# Design review: a helical minibinder against a bacterial four-helix bundle

The target was a bacterial four-helix bundle protein, possibly one domain of a longer chain. Its site combined a hydrophobic patch with a polar stretch rich in lysine, arginine and asparagine.

Target: MAGNSNFQKIGDLFQGPSGPKPPAYQWQDLALKIIADLNVPNYKRNSVFKICKENSRELVEKCLDDTKELATGESWKYFFKLAAKKK

Starting binder, 80 residues: NDDDNEVVDESLLDIIIEMVLAYFHTLGDPRLALEIVQDLKKHYERKYAREGDPLILKIVNNLKEMDKALKKIVKKMEAQ

The binder's first helix lay across the site, from target I10 and F14 to F49 and K50. Its second helix met target N42 through N46, and its third covered I10 and F14.

All structures and changes in binding were computed, and none was measured. Each variant was made from and compared with the template, meaning the best design up to that point.

## 1. E6A

Binder E6, in the N-terminal loop, only grazed target N46. E6A appeared to lower predicted affinity. Alanine made no lasting contact, and binder H43 lost its packing on target Y43. Removing negative charge near a basic surface may have contributed.

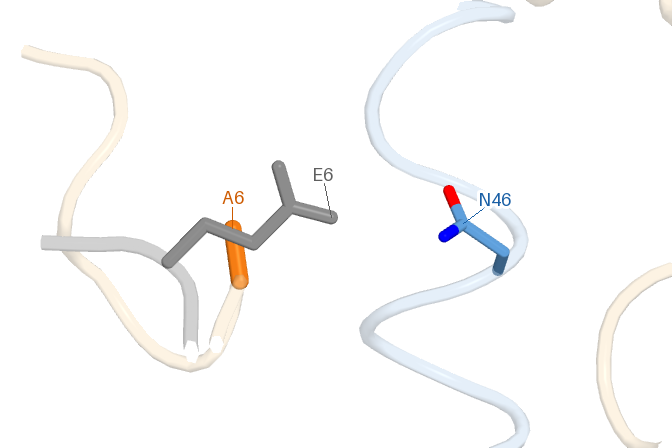
E6A beside target N46, with the old side chain gray, the new one orange and target residues blue, as in all close-ups. The close-ups each come from a single predicted structure, whose polar contacts are dashed; only those that persist from model to model count as bonds in the text.

## 2. D9Y

Binder D9, in the same loop, formed a salt bridge with target K50. Introducing D9Y severely impaired predicted binding. No reliable pose emerged, suggesting that the charge pair helped anchor the binder.

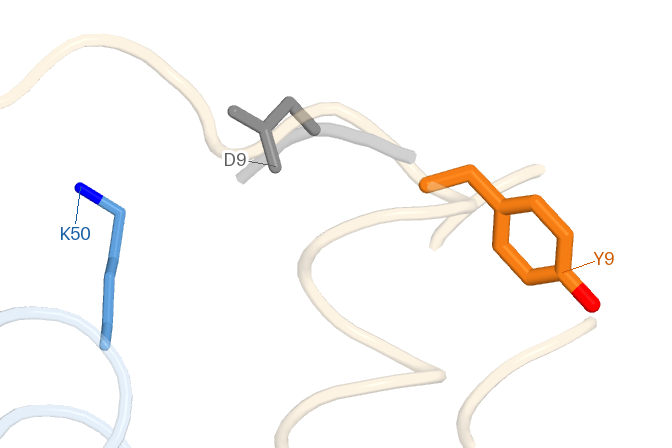
D9Y with target K50.

## 3. E6Y

This swap put an aromatic ring in place of binder E6, at the fringe of target N46. The variant was predicted to bind worse. Tyrosine merely brushed target S47, and the salt bridge from binder D9 to target K50 disappeared. Like alanine, it removed an acid that this loop may have needed.

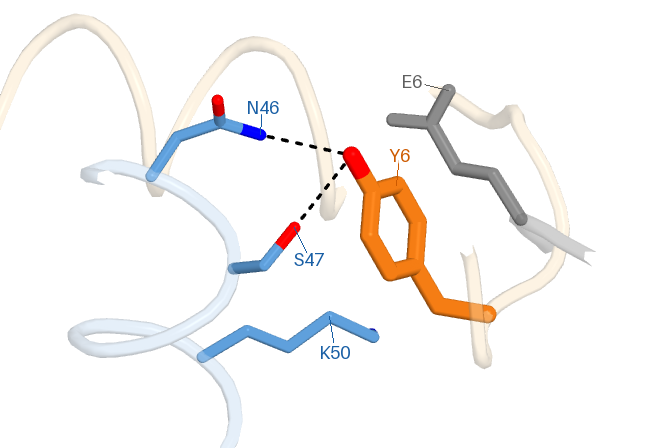
E6Y with target N46, S47 and K50, the old binder laid onto the new pose.

## 4. L27M+D39N+H43F

Binder L27, in helix 1, packed against target L32. In helix 2, D39 hydrogen-bonded to target N42 and H43 rested on target Y43. When these swaps were modeled, the complex was destabilized. Methionine kept its contact, but asparagine lost the hydrogen bond and phenylalanine left Y43. The helix 2 losses were plausible causes, though neither swap was tested alone.

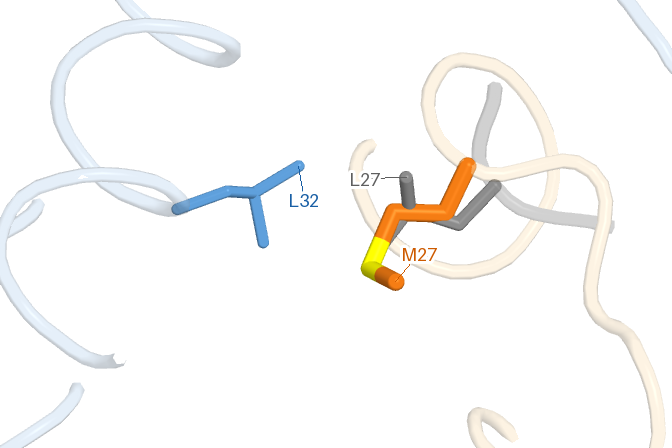
L27M with target L32.

## 5. L40Y

Binder L40, in helix 2, packed against target Y43. Following L40Y, predicted binding was essentially unaltered. Tyrosine added hydrogen bonds to the backbone of target N42, R45 and N46 and to the N46 side chain, while binder Y44 lost its bond to N46. The new bonds may only have replaced the old one and bonds to water.

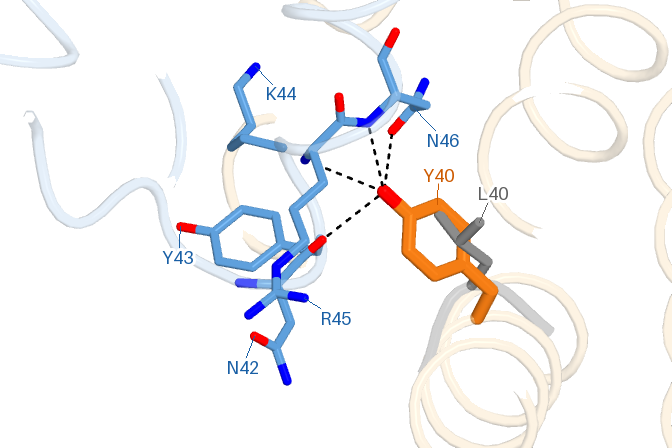
L40Y with target N42 through N46.

## 6. M19Q+Y23L+M66R

In helix 1, binder M19 packed on target R45, N46 and F49, while Y23 lay against target L32, R45 and F49 and hydrogen-bonded to R45. M66, in helix 3, covered target I10 and F14. With these swaps, predicted engagement was impaired.

Glutamine gained hydrogen bonds to target R45 and N46, but leucine barely reached the target, and arginine traded target I10 for L13. Losing the ring or putting polar groups on hydrophobic surfaces could each have been costly.

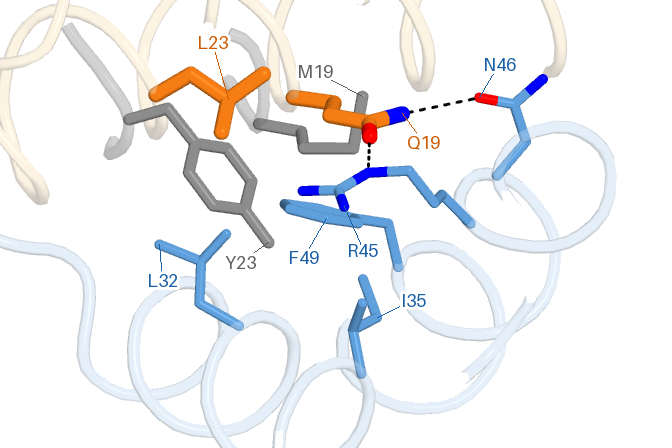
M19Q and Y23L with target L32, I35, R45, N46 and F49.

## 7. D67Y

Binder D67, in helix 3, had no persistent target contact. D67Y seemed to raise predicted affinity, and the variant became the template. Tyrosine made no lasting contact either. Binder A69 gained packing on target F14 and binder I17 left target I10, but both shifts had also occurred in poorer variants. The contacts did not explain the gain.

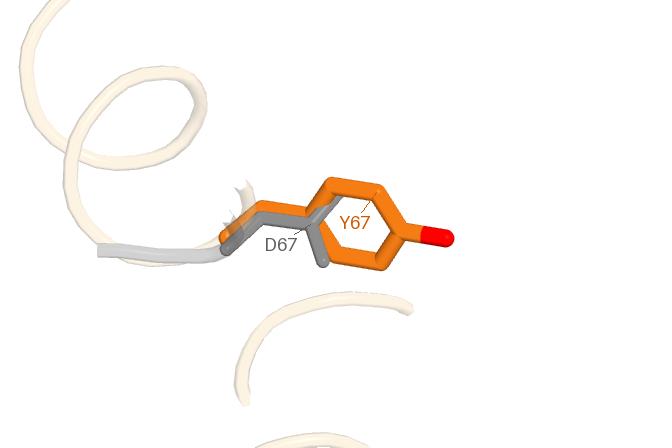
D67Y, with no target residue close enough to draw.

## 8. E6L+H25L+E65F

Binder E6 skimmed target N46, H25 in helix 1 hydrogen-bonded to the backbone of target L13 and K21, and E65 in helix 3 packed on target I10. Together, the swaps greatly impaired predicted binding, leaving no trustworthy pose. Losing the loop acid or the side-chain hydrogen bond at position 25 may have mattered, but the effects could not be separated.

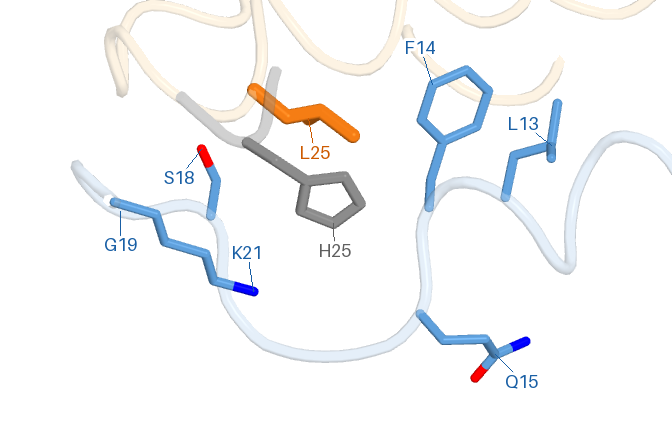
H25L near target L13, F14, Q15 and K21, the variant laid onto the template's pose.

## 9. I15V

Binder I15, in helix 1, packed against target N46, F49, K50 and K53. The I15V variant was expected to bind about equally well. Valine retained F49 and K50, so a shorter hydrophobic side chain apparently sufficed.

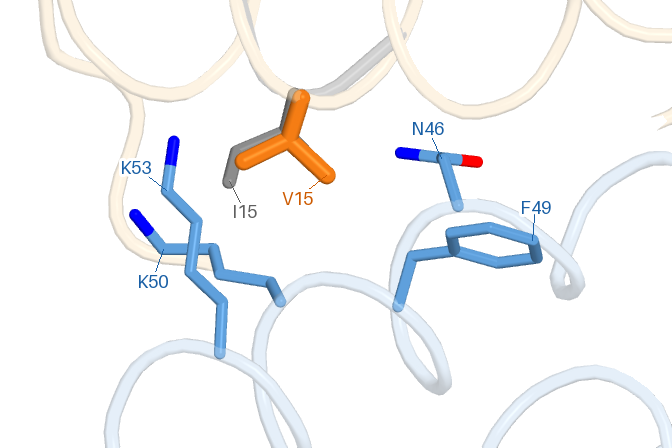
I15V with target N46, F49, K50 and K53.

## 10. D14E+Y23L+E65D

Binder D14, in helix 1, had no stable contact. Y23 engaged target L32, R45 and F49, and E65 touched target I10. The modeled complex was destabilized by these swaps. E14 gained a salt bridge to target K53 and D65 stayed on I10, but L23 again lost the tyrosine's hydrogen bond and most of its packing. That made Y23L the likeliest cause, although it was never isolated.

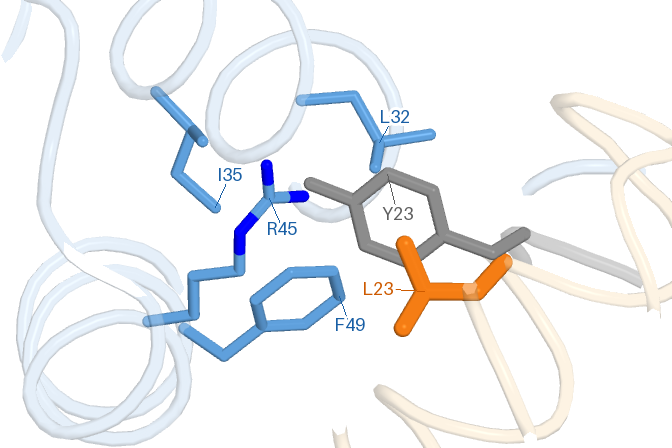
Y23L with target L32, I35, R45 and F49.

## 11. S11H+I15R+I73M

Binder S11, in helix 1, hydrogen-bonded to target K50, and I15 packed between target N46, F49, K50 and K53. I73, in helix 3, touched target F14. Following these swaps, predicted binding fell sharply and no dependable pose remained. Arginine beside the target's lysines may have been repelled, though the other swaps could also have contributed.

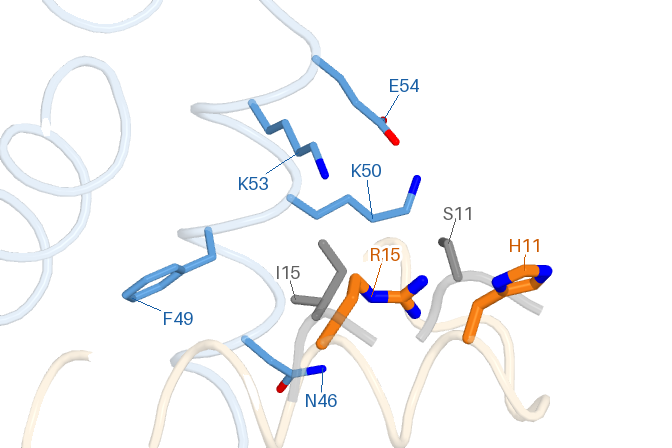
I15R and S11H with target N46, F49, K50, K53 and E54.

## 12. L21V+L40S+Y44N

Binder L21, in helix 1, packed on target L13 and F14. In helix 2, L40 met target Y43 and Y44 hydrogen-bonded to target N46. Once the binder took on these swaps, its predicted engagement weakened. Valine kept only L13, and serine and asparagine made no lasting contact. The shorter side chains probably left too much of the site uncovered.

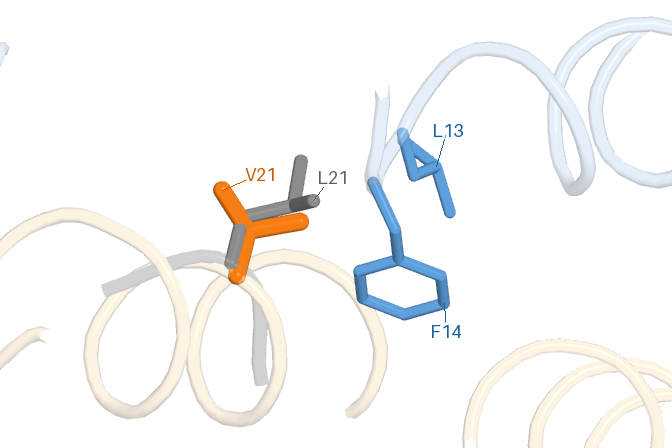
L21V with target L13 and F14.

## 13. A22F

Binder A22, in helix 1, touched only target F49. A22F appeared to raise predicted affinity greatly, and it joined D67Y in the template. The ring kept F49 and reached target P23, Q28 and L32. It probably filled a largely hydrophobic space that alanine had left open.

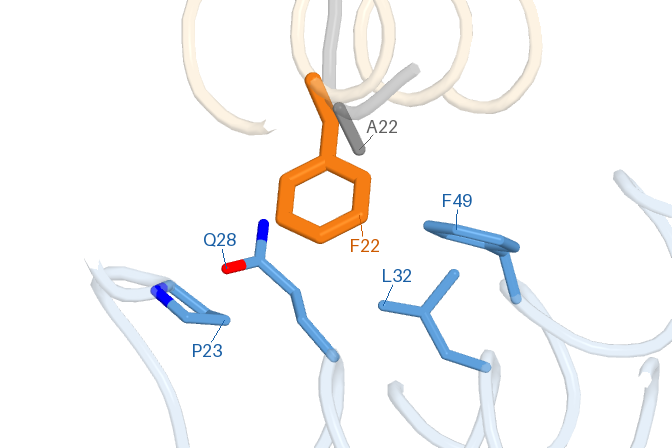
A22F with target P23, Q28, L32 and F49.

## 14. E65L

Binder E65 packed on target I10 from helix 3. Introducing E65L had little effect on predicted binding. Leucine added target F7, but binder N62 and A69 lost contacts with target I10 and G11, perhaps offsetting the gain.

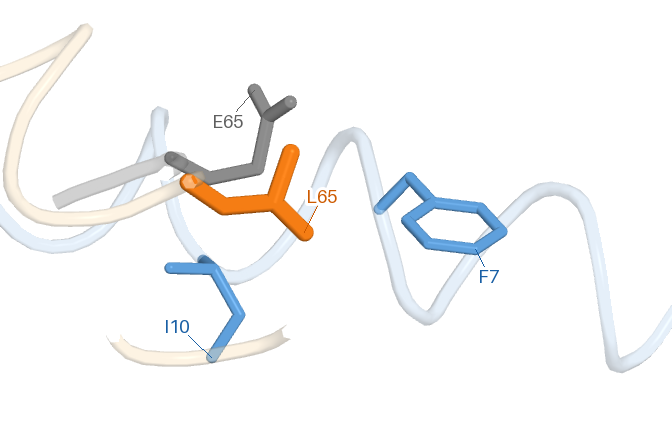
E65L with target F7 and I10.

## 15. L32E

The binder's own L32, in helix 2, lightly touched target R45. The L32E variant was predicted to bind about as well as the template. Glutamate formed a salt bridge with R45, while binder Y23 stopped packing on that arginine. An exposed ion pair may barely have repaid the cost of shedding water.

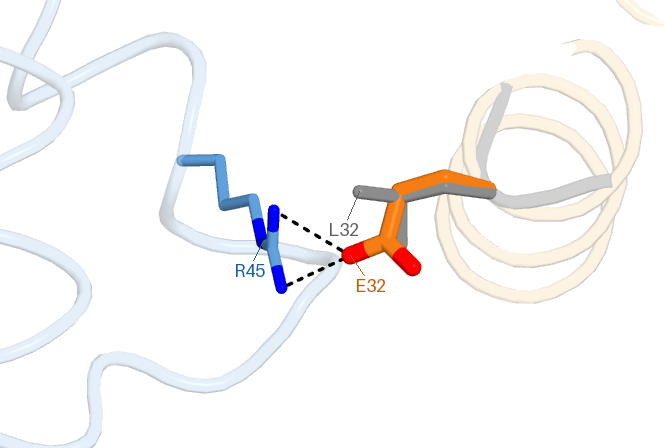
Binder L32E with target R45.

## 16. D14H+L21H+L40Q

Binder D14 had no regular partner, L21 lay on target L13 and F14, and L40 touched target Y43. When the swaps were modeled, the complex was largely unaffected. H14 stayed free and H21 kept only L13. Q40 retained Y43 and hydrogen-bonded to target N46 and the backbone of N42 and Y43. Gains and losses may have cancelled.

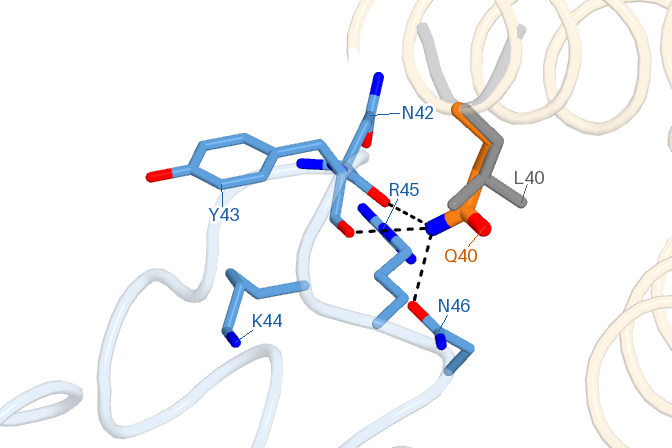
L40Q with target N42 through N46.

## 17. I15L+L27M+I73V

In this template, binder I15 packed on target N46 and K50, L27 on target L32, and I73 on target F14. Following the swaps, predicted binding was much the same. L15 and M27 kept those contacts, while V73 only grazed F14. These positions seemed to tolerate conservative hydrophobic replacements.

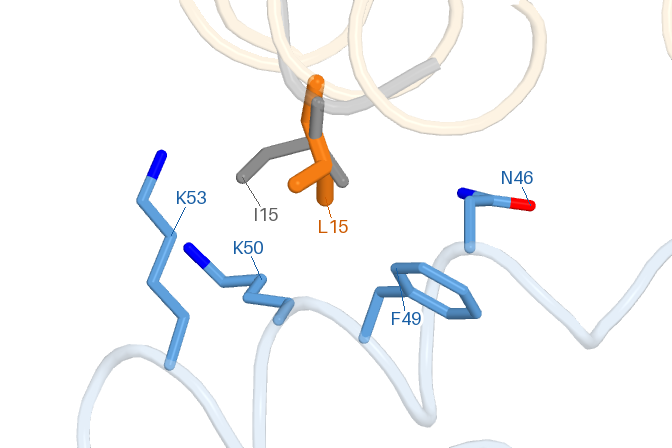
I15L with target N46, F49, K50 and K53.

## 18. N5D

Binder N5, in the N-terminal loop, had no consistent target contact. With N5D, predicted engagement was preserved. Aspartate found no steady partner either, which probably left the added charge with little to do.

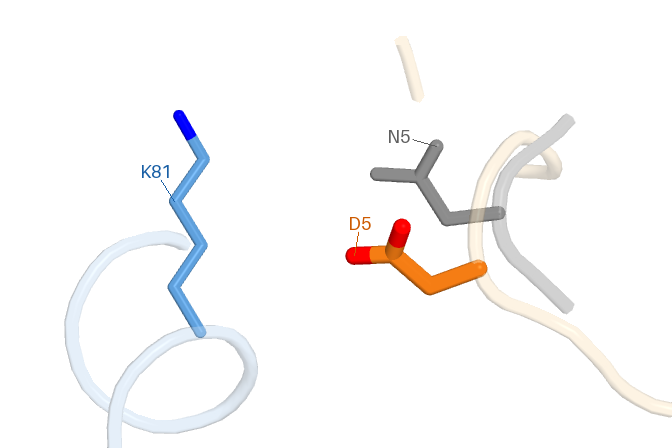
N5D near target K81.

## 19. H25Y+L32E+L34F

Binder H25 hydrogen-bonded to the backbone of target L13. In helix 2, binder L32 brushed target R45 and L34 had no sustained contact. These swaps seemed to raise predicted affinity, and they entered the template.

Y25 hydrogen-bonded to the backbone of target L13 and Q15 and packed on L13 and P22. Neighboring binder T26 gained a bond to the P22 backbone and packing on target A24. E32 paired with target R45, while F34 made no lasting contact. Since L32E alone had been neutral, a closer fit to the target's loop was a plausible explanation, but H25Y and L34F were not separated.

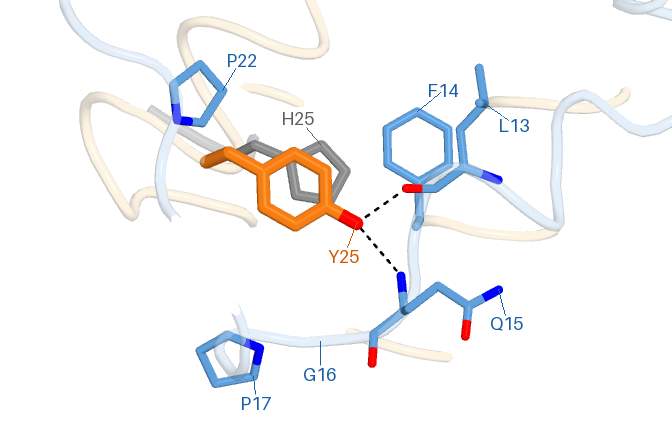
H25Y with target L13 through P17, and P22.

## The resulting design

The best design carried A22F+H25Y+L32E+L34F+D67Y. It had a confidently modeled interface and was predicted to bind far better than the starting binder.

Final binder: NDDDNEVVDESLLDIIIEMVLFYFYTLGDPREAFEIVQDLKKHYERKYAREGDPLILKIVNNLKEMYKALKKIVKKMEAQ

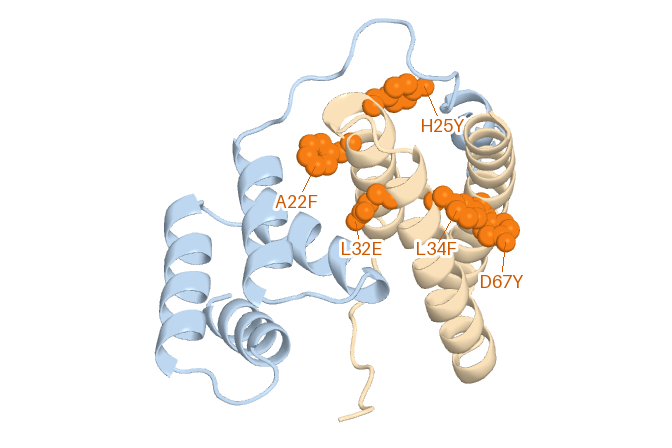
The final complex, with the target pale blue, the binder pale orange and side chains that differ from the start shown as orange spheres.

## What the target wants from a binder

The predictions favored aromatic side chains along helix 1. The clearest case was binder F22, against target A24, Q28, L32 and F49. Binder Y23, packing on target L32 and F49 and bonding to R45, and binder Y25, bonding to the target's loop backbone, were supported only by combined swaps. Hydrophobic binder residues 20, 21, 24, 66, 70 and 73 covered target F14, although its contacts with 21 and 73 could be loosened. Y67 was favored for reasons the contacts did not reveal.

On the basic side, the models favored binder D9 and S11 facing target K50, an acid at position 6, and a modest aliphatic side chain at 15. Binder E18 paired with target K53, and M19 packed on target R45, N46 and F49. In helix 2, the best design kept D39, H43 and Y44 against target N42, Y43 and N46, while position 40 accepted leucine, tyrosine or glutamine.

The predictions argued against removing the loop acids and, less directly, against shrinking Y23, placing arginine near target K50 and K53, or shortening several interface side chains at once. Extra hydrogen bonds or salt bridges alone did not reliably improve predicted binding.